The target is an NAD(P)H-flavin reductase from Desulfobulbaceae.

Target sequence: MALQLNFIERITRTPKANSYRFSRPIDFSFQAGQYMLLWPEASGSLVHPLSFSDGPQEDFLEFTKRMTGSAYCQSLESLRPGDQITAKGPLGSFSAEGIAGQIVCIAGGIGITPIRSILAELAHQHDRRAITLIYGNADEEDIAFEQELAALNLLNFQIVHVLQKPISRLQAHAGFINAEIIRAEVQQLESSTFLISGPPVMVKAVESQLATLGISQEQIRTDRFLGYS

Starting nanobody, numbered sequentially along the chain: QVQLQESGGGLVQPGGSLRLSCAASGFTFSDYFMYWVRQAPEKGLEWVSTINYDGSDKYYKDSVKGRFTVSRDNAKNTLYLQMNSLKPEDAAQYYCATEDPETGEPGGYRGQGTQVTVSS

Computed backbone of the complex, before any changes:
């Protein structure tokens, strides 16, 4: 069923990524990891799936998009407080629901958005599990939610940055997320569930790397949502 | 080069059925959401349906829900739209579309379309 969302504000996350917040409709709920289809302009011809990027406990709905100069992005950038857009959802089944053991999140670029939503919900619930985020980006300036992730109120939480360009500001692995990094940073592979979100190429590569570590398909959940946030 | 070619349109009576196909090449088809859009005479483009990369999620405009079914065969790089219980208001040029492989943005690529005509 289609919904009307009232735009609240835009928040700069990186030089190339913005968040967009909308008022939460009455009686609306979603599970962390889900997304909506959003039509940011009245014609209804431009639609894109966007994951919720903050927790379900908030009084607003937040989506985060990489800015590319497209007509879709221009439509988002032209929103003024109080403007309405059409949305459909919540949609999708990517989630941390039902995980009994340790949680390992693997995110590439703006694929961090459903992961941020999941982590924010876990923090809100005061989850005490060991949680590891392995977060890949090309450059340190591309790290969306760096401060927000570091400030999450999670008791046993580790962030591992993997950057294609070496830097001096952050401790980070150089290159791409691979089996050596996963083995080094995750202590209990056999009891871990892996939540993977990012470009399809990255998701497929990480799945292949996990297979070399003996990780079964039952331990893997993926979000291969191309071309959004 | 990304190429999308629609087929399967034609003339049908109200209440009839058609199955549209979209042959895709020039990109890794199974990595992309696919879309059906349509354009009636003197109207703008209208979203009809969306299917995610493995076909596990399918979404429809409310006016076609229950009558249209989107599907994909990733081994054959082909997108389908099964249209049942066709109404005169469904008459349009139908296009398959995908996101731009470089940017991931909607509206990047669209085929030349196939005409669906519904008349008695």
């Amino acid at each position: 069923m289609a919904l009307q969302l009232n735009f609240i504000e835009r928040i700069t996350r990186t030089p190339k990524a913005n968040s967009y917040r909308f008022s939460r409709p009455i009686d609306f709920s979603f599970q962390a990891g889900q997304y909506m289809l959003l039509w940011p302009e009245a014609s209804g011809s431009l639609v894109h799936p966007l994951s919720f990027s903050d927790g379900p406990q908030e009084d607003f709905l937040e989506f985060t998009k990489r800015m590319t100069g497209s007509a879709y992005c221009q439509s988002l950038e032209s929103l003024r407080p109080g403007d309405q857009i059409t949305a459909k959802g919540p949609l999708g089944s990517f989630s941390a629901e039902g995980i009994a053991g340790q949680i390992v999140c693997i995110a590439g670029g703006i694929g961090i958005t459903p992961i941020r939503s999941i982590l924010a919900e876990l923090a809100h619930q005061h989850d005490r599990r060991a949680i590891t985020l392995i977060y890949g980006n090309a450059d340190e300036e591309d790290i969306a939610f760096e401060q927000e992730l570091a400030a999450l109120n999670l008791l046993n939480f580790q962030i591992v940055h993997v950057l294609q360009k070496p830097i001096s500001r952050l401790q980070a692995h150089a290159g791409f997320i691979n089996a050596e990094i996963i083995r080094a940073e995750v202590q209990q592979l056999e009891s871990s569930t892996f939540l993977i979100s990012g470009p399809p190429v990255m998701v497929k590569a990480v799945e292949s790397q996990l297979a070399t570590l003996g990780i079964s398909q039952e331990q893997i959940r993926t979000d291969r949502f191309l071309g959004y946030s | 080069q990304v190429q999308l070619q629609e087929s399967g349109g034609g003339l049908v009576q109200p209440g009839g059925s058609l199955r549209l196909s979209c042959a895709a090449s020039g990109f890794t088809f199974s990595d992309y959401f696919m879309y059906w859009v349509r354009q009636a005479p003197e109207k703008g483009l209208e979203w009809v349906s969306t299917i995610n990369y493995d076909g596990s999620d399918k979404y429809y405009k409310d006016s076609v829900k229950g009558r249209f079914t989107v599907s994909r065969d990733n081994a054959k790089n082909t997108l389908y739209l099964q249209m049942n219980s066709l109404k005169p208001e469904d008459a349009a040029q139908y296009y398959c579309a995908t996101e731009d492989p470089e940017t991931g943005e909607p509206g990047g690529y669209r085929g030349q379309g196939t005409q669906v005509t519904v008349s008695s």

All structures and binding outcomes here are predicted rather than measured.

The first mutant changes Thr50 to Phe in the binder's CDR2, where the threonine makes no lasting contact with the target. It is predicted to bind better and becomes the running best. The new ring rests against target Leu37 and Pro49, probably covering a nonpolar patch that threonine cannot reach. Contacts in CDR3 also rearrange.

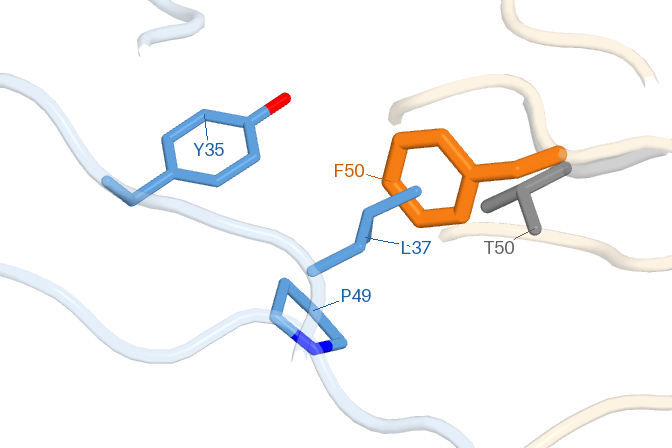
Thr50 to Phe, with the old side chain in gray, the new one in orange, and target Tyr35, Leu37 and Pro49 in blue. Here and below, any dashes link polar atoms that lie close in one sampled model; the text follows the consensus of the predictions, so the two can differ.

In CDR3, Gly104 to Asp replaces a residue that only grazes target His48 and Ser70. Predicted binding is about the same, and the glycine stays. The aspartate forms a salt bridge with target Arg66 and meets Thr68, gains that may be offset by the cost of taking a charge out of water.

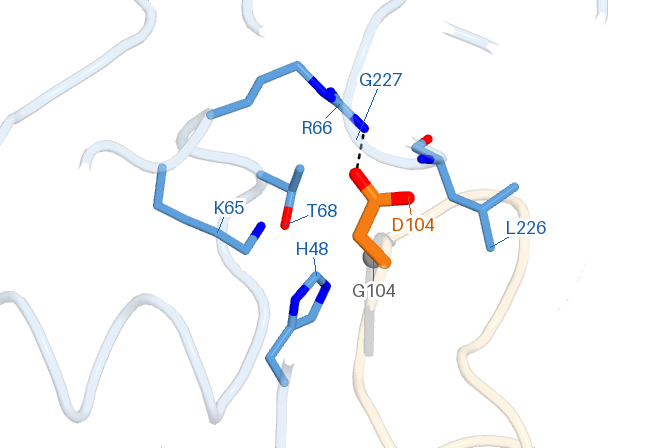
Gly104 to Asp, near target His48, Lys65, Arg66 and Thr68.

Tyr53 to Asp removes a CDR2 ring that lies against target Arg224. The calculation strongly disfavors this mutant. Despite its complementary charge, the short aspartate hardly reaches the arginine, suggesting that the ring's broad contact is what matters. Binder Phe50 also loses contact with target Pro49.

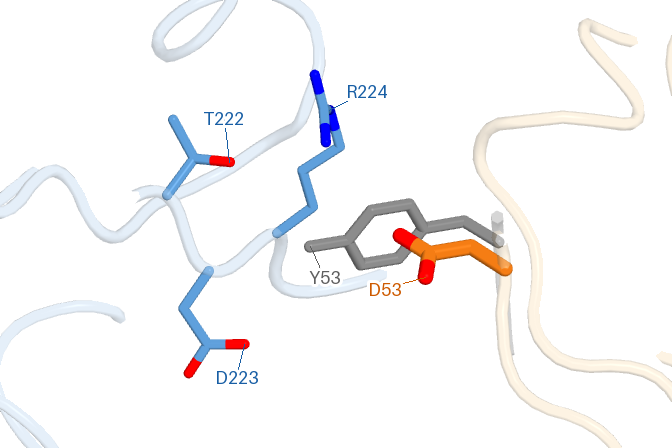
Tyr53 to Asp, beside target Thr222, Asp223 and Arg224.

Asp31 to Arg reverses the charge of a CDR1 residue that touches target Pro200 and forms salt bridges with Lys204 and Arg224. The mutant is predicted to bind far more weakly. The arginine pairs with target Glu207 but sits close to Arg224, and the binder shifts its pose. Lost salt bridges and like-charge repulsion are the likely causes.

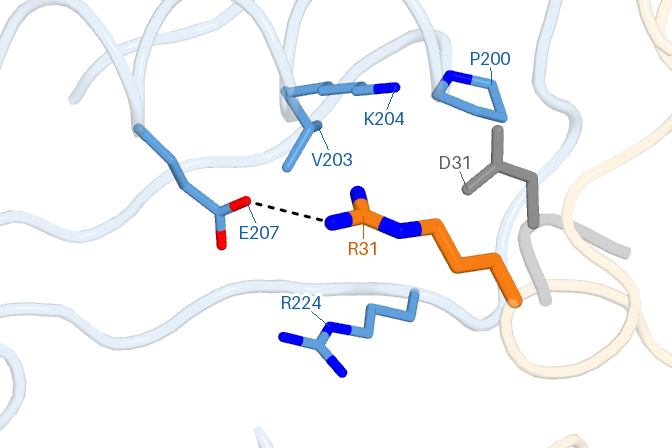
Asp31 to Arg, among target Pro200, Lys204, Glu207 and Arg224.

Asp31 to Glu keeps the charge of the same salt-bridging residue and adds a methylene group. By the model, this mutant is less likely to bind. Glutamate still touches target Pro200 but makes neither salt bridge, so the placement of the carboxylate appears to matter along with its charge.

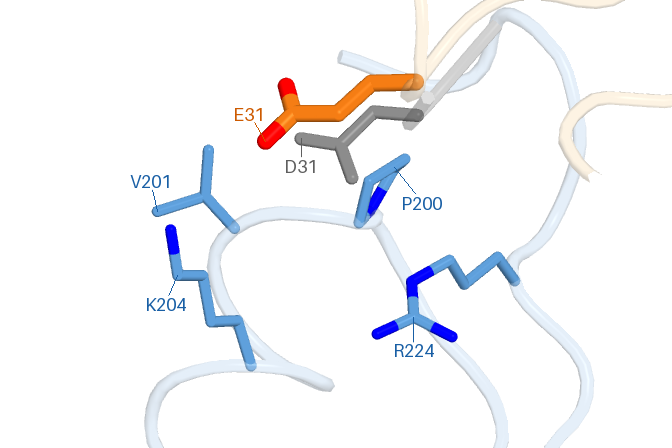
Asp31 to Glu, with target Pro200, Val201, Lys204 and Arg224.

Thr98 to Val exchanges a hydroxyl for a methyl at a CDR3 position with no persistent target contact. The substitution is disfavored by the calculation. Valine does not engage the target either, and the contacts leave this result unexplained.

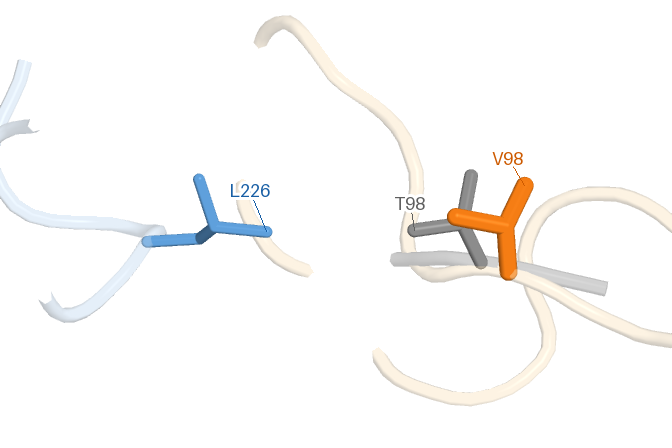
Thr98 to Val, shown with target Leu226.

Asp31 to Phe puts an aromatic ring in place of the CDR1 acid that pairs with target Lys204 and Arg224. This mutant is predicted to bind worse. The ring lies against target Pro200 and Val201, but that nonpolar contact apparently does not repay the loss of the salt bridges.

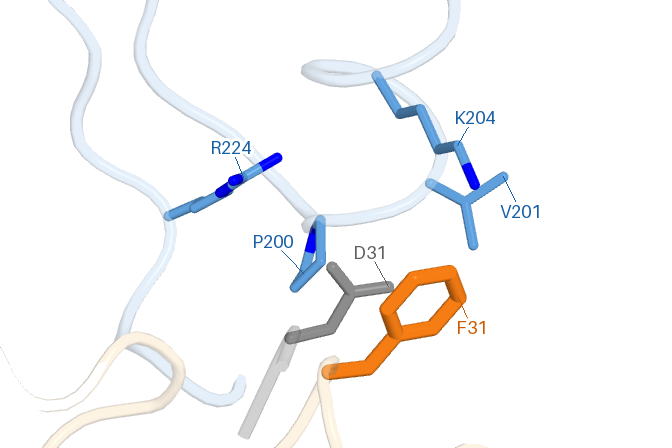
Asp31 to Phe, near target Pro200, Val201, Lys204 and Arg224.

Phe50 to Leu swaps the CDR2 ring on target Leu37 and Pro49 for a smaller, aliphatic side chain. Much weaker binding is predicted, and Phe50 is retained. Leucine reaches Leu37 but not Pro49, and binder Tyr53 loses its contact with target Arg224. Hydrophobicity alone seems insufficient without the size and shape to span the patch.

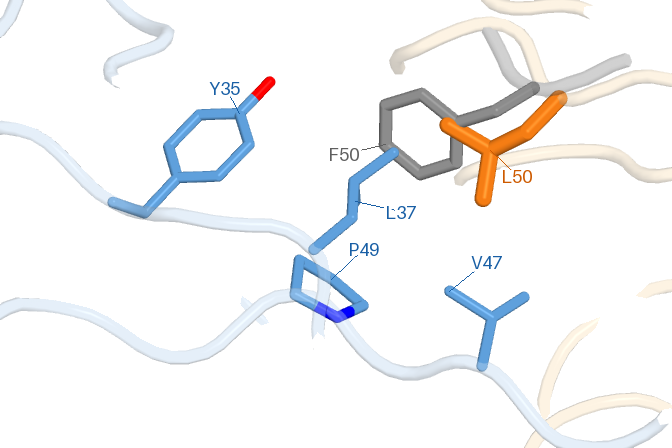
Phe50 to Leu, with target Tyr35, Leu37, Val47 and Pro49.

Gly107 to Phe adds a large side chain at a CDR3 position that has no stable contact with the target. The calculation favors it, and it joins Phe50 in the running best. The ring settles against target Ser45 and Val47, while binder Pro106 trades contact with target His48 for Leu46. The newly buried surface probably outweighs the CDR3 contacts that are lost.

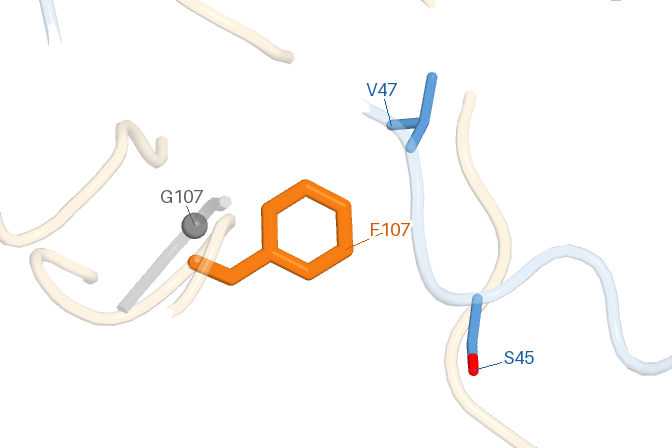
Gly107 to Phe, beside target Ser45 and Val47.

Glu99 to Asp shortens a CDR3 side chain that hydrogen-bonds to target His48. The mutant is predicted to bind much worse. Aspartate keeps that hydrogen bond, although binder Pro106 loses touch with target Leu46. The contacts do not account for so large an effect; one possibility is that the loop strains to hold the bond with a shorter side chain.

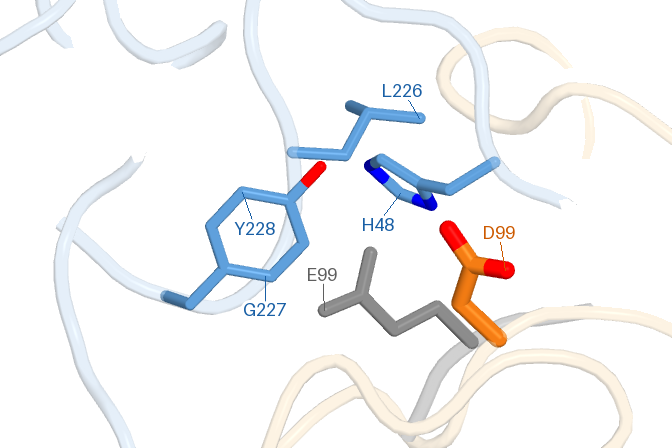
Glu99 to Asp, near target His48, Leu226, Gly227 and Tyr228.

Asp31 to Ser neutralizes the CDR1 acid, which in the running best touches target Pro200 and pairs with Lys204. The model rates this mutant less likely to bind. Serine preserves the proline contact but cannot form the salt bridge, again suggesting that the charge pair is valuable.

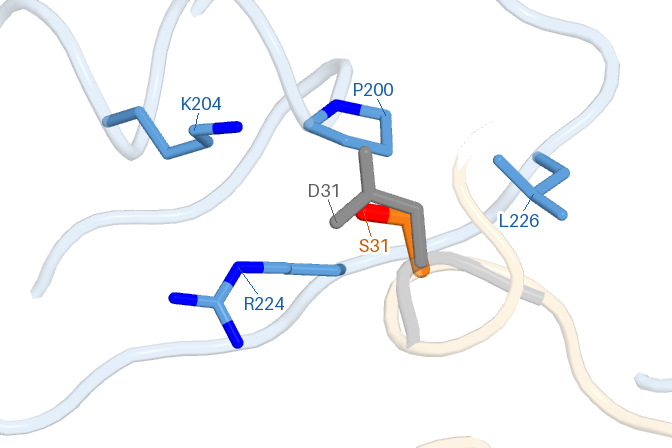
Asp31 to Ser, with target Pro200, Lys204, Arg224 and Leu226.

Tyr32 to Asn alters the neighboring CDR1 residue, whose ring only brushes target Leu226 and Gly227. The calculation has no clear preference, so the tyrosine remains. Asparagine makes firmer contact with Leu226, but binder Tyr35 loses a hydrogen bond to the backbone of target Val47, and binder Pro106 parts from target Leu46. These changes may cancel.

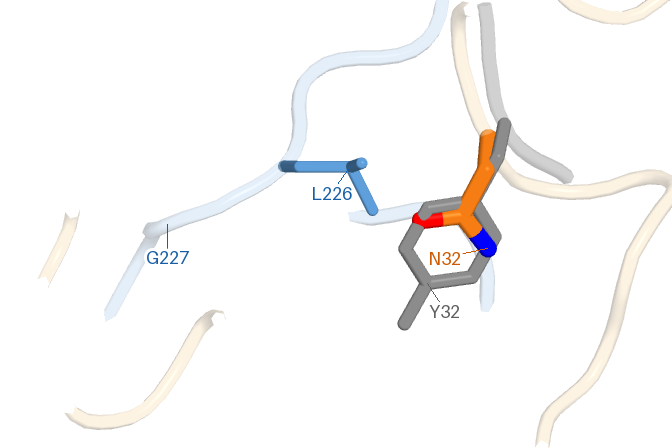
Tyr32 to Asn, beside target Leu226 and Gly227.

Gly104 to Asp is tried again, now with Phe107 in the same loop and the glycine lightly touching target Thr68 and Ser70. The mutant is predicted to bind more tightly and becomes the running best. The aspartate forms a salt bridge with target Lys65 and hydrogen bonds with Thr68 and Ser70, while its backbone bonds to His48. The same substitution was neutral earlier, when it paired with target Arg66, so Phe107 may position the loop to let the acid enter this richer polar network.

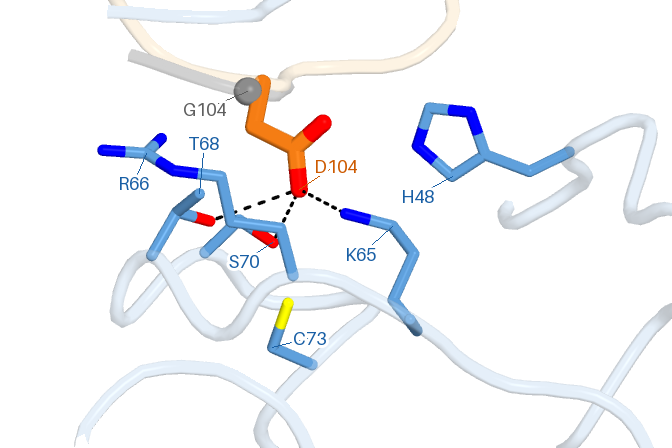
Gly104 to Asp, among target His48, Lys65, Arg66, Thr68 and Ser70.

Asp57 to Glu lengthens a CDR2 residue that hydrogen-bonds to target Tyr35 and the Gly92 backbone and lies against target Tyr35 and Leu91. The calculation disfavors the change. Both hydrogen bonds survive, but the side chain now rests on Gly92 instead, and binder Phe50 loses contact with target Leu91. The longer acid probably fits this site less snugly.

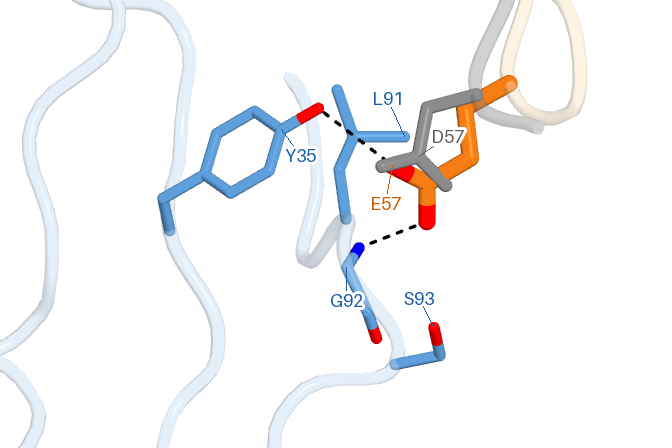
Asp57 to Glu, with target Tyr35, Leu91, Gly92 and Ser93.

Asp104 to Trp puts a bulky ring in place of the CDR3 acid bonded to target His48, Lys65, Thr68 and Ser70. By the model, the mutant is far less likely to bind. Tryptophan touches target Thr68 and Leu226 but makes none of the aspartate's polar bonds, whose loss is the likely cause.

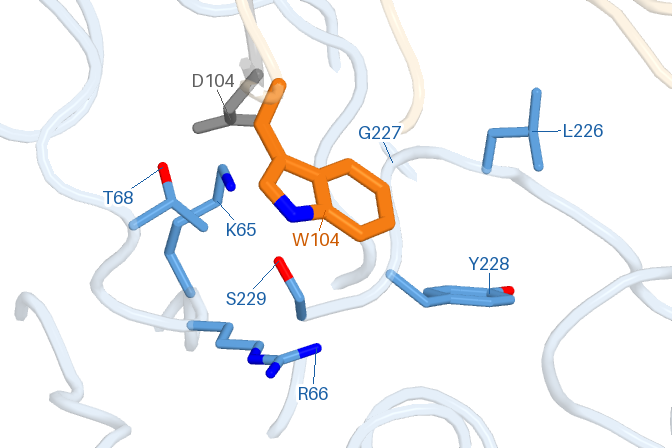
Asp104 to Trp, near target Lys65, Arg66, Thr68 and Leu226.

The best design overall carries Thr50 to Phe, Gly107 to Phe and Gly104 to Asp. It is predicted to bind far better than the starting nanobody, and its interface is modelled with confidence.

Final sequence: QVQLQESGGGLVQPGGSLRLSCAASGFTFSDYFMYWVRQAPEKGLEWVSFINYDGSDKYYKDSVKGRFTVSRDNAKNTLYLQMNSLKPEDAAQYYCATEDPETDEPFGYRGQGTQVTVSS

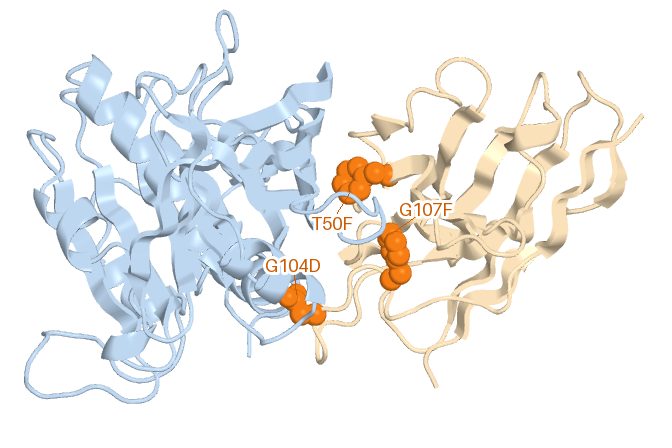
The final complex, with the target in pale blue, the binder in pale orange and the side chains that differ from the start as orange spheres.

Against this target, the predictions favor aromatic rings where small binder residues leave largely nonpolar surface uncovered: Phe50 over target Tyr35, Leu37, Pro49 and Leu91, and Phe107 over target Ser45 and Val47. They also favor keeping binder Tyr53 against target Arg224.

At the polar sites, they favor acids of a particular length. Aspartate is preferred at binder position 31, facing target Lys204 and Arg224, and at position 57, beside target Tyr35 and Gly92. With Phe107 present, it is also preferred at position 104, facing target Lys65, Thr68 and Ser70. Binder position 99, next to target His48, does better with glutamate.

The calculation most strongly disfavors a positive charge at binder position 31, trading the rings at 50 and 53 for leucine and aspartate respectively, shortening Glu99, and placing tryptophan at 104. It also argues against neutralizing Asp31, lengthening Asp31 or Asp57, and changing Thr98 to Val, even though that residue makes no lasting contact with the target.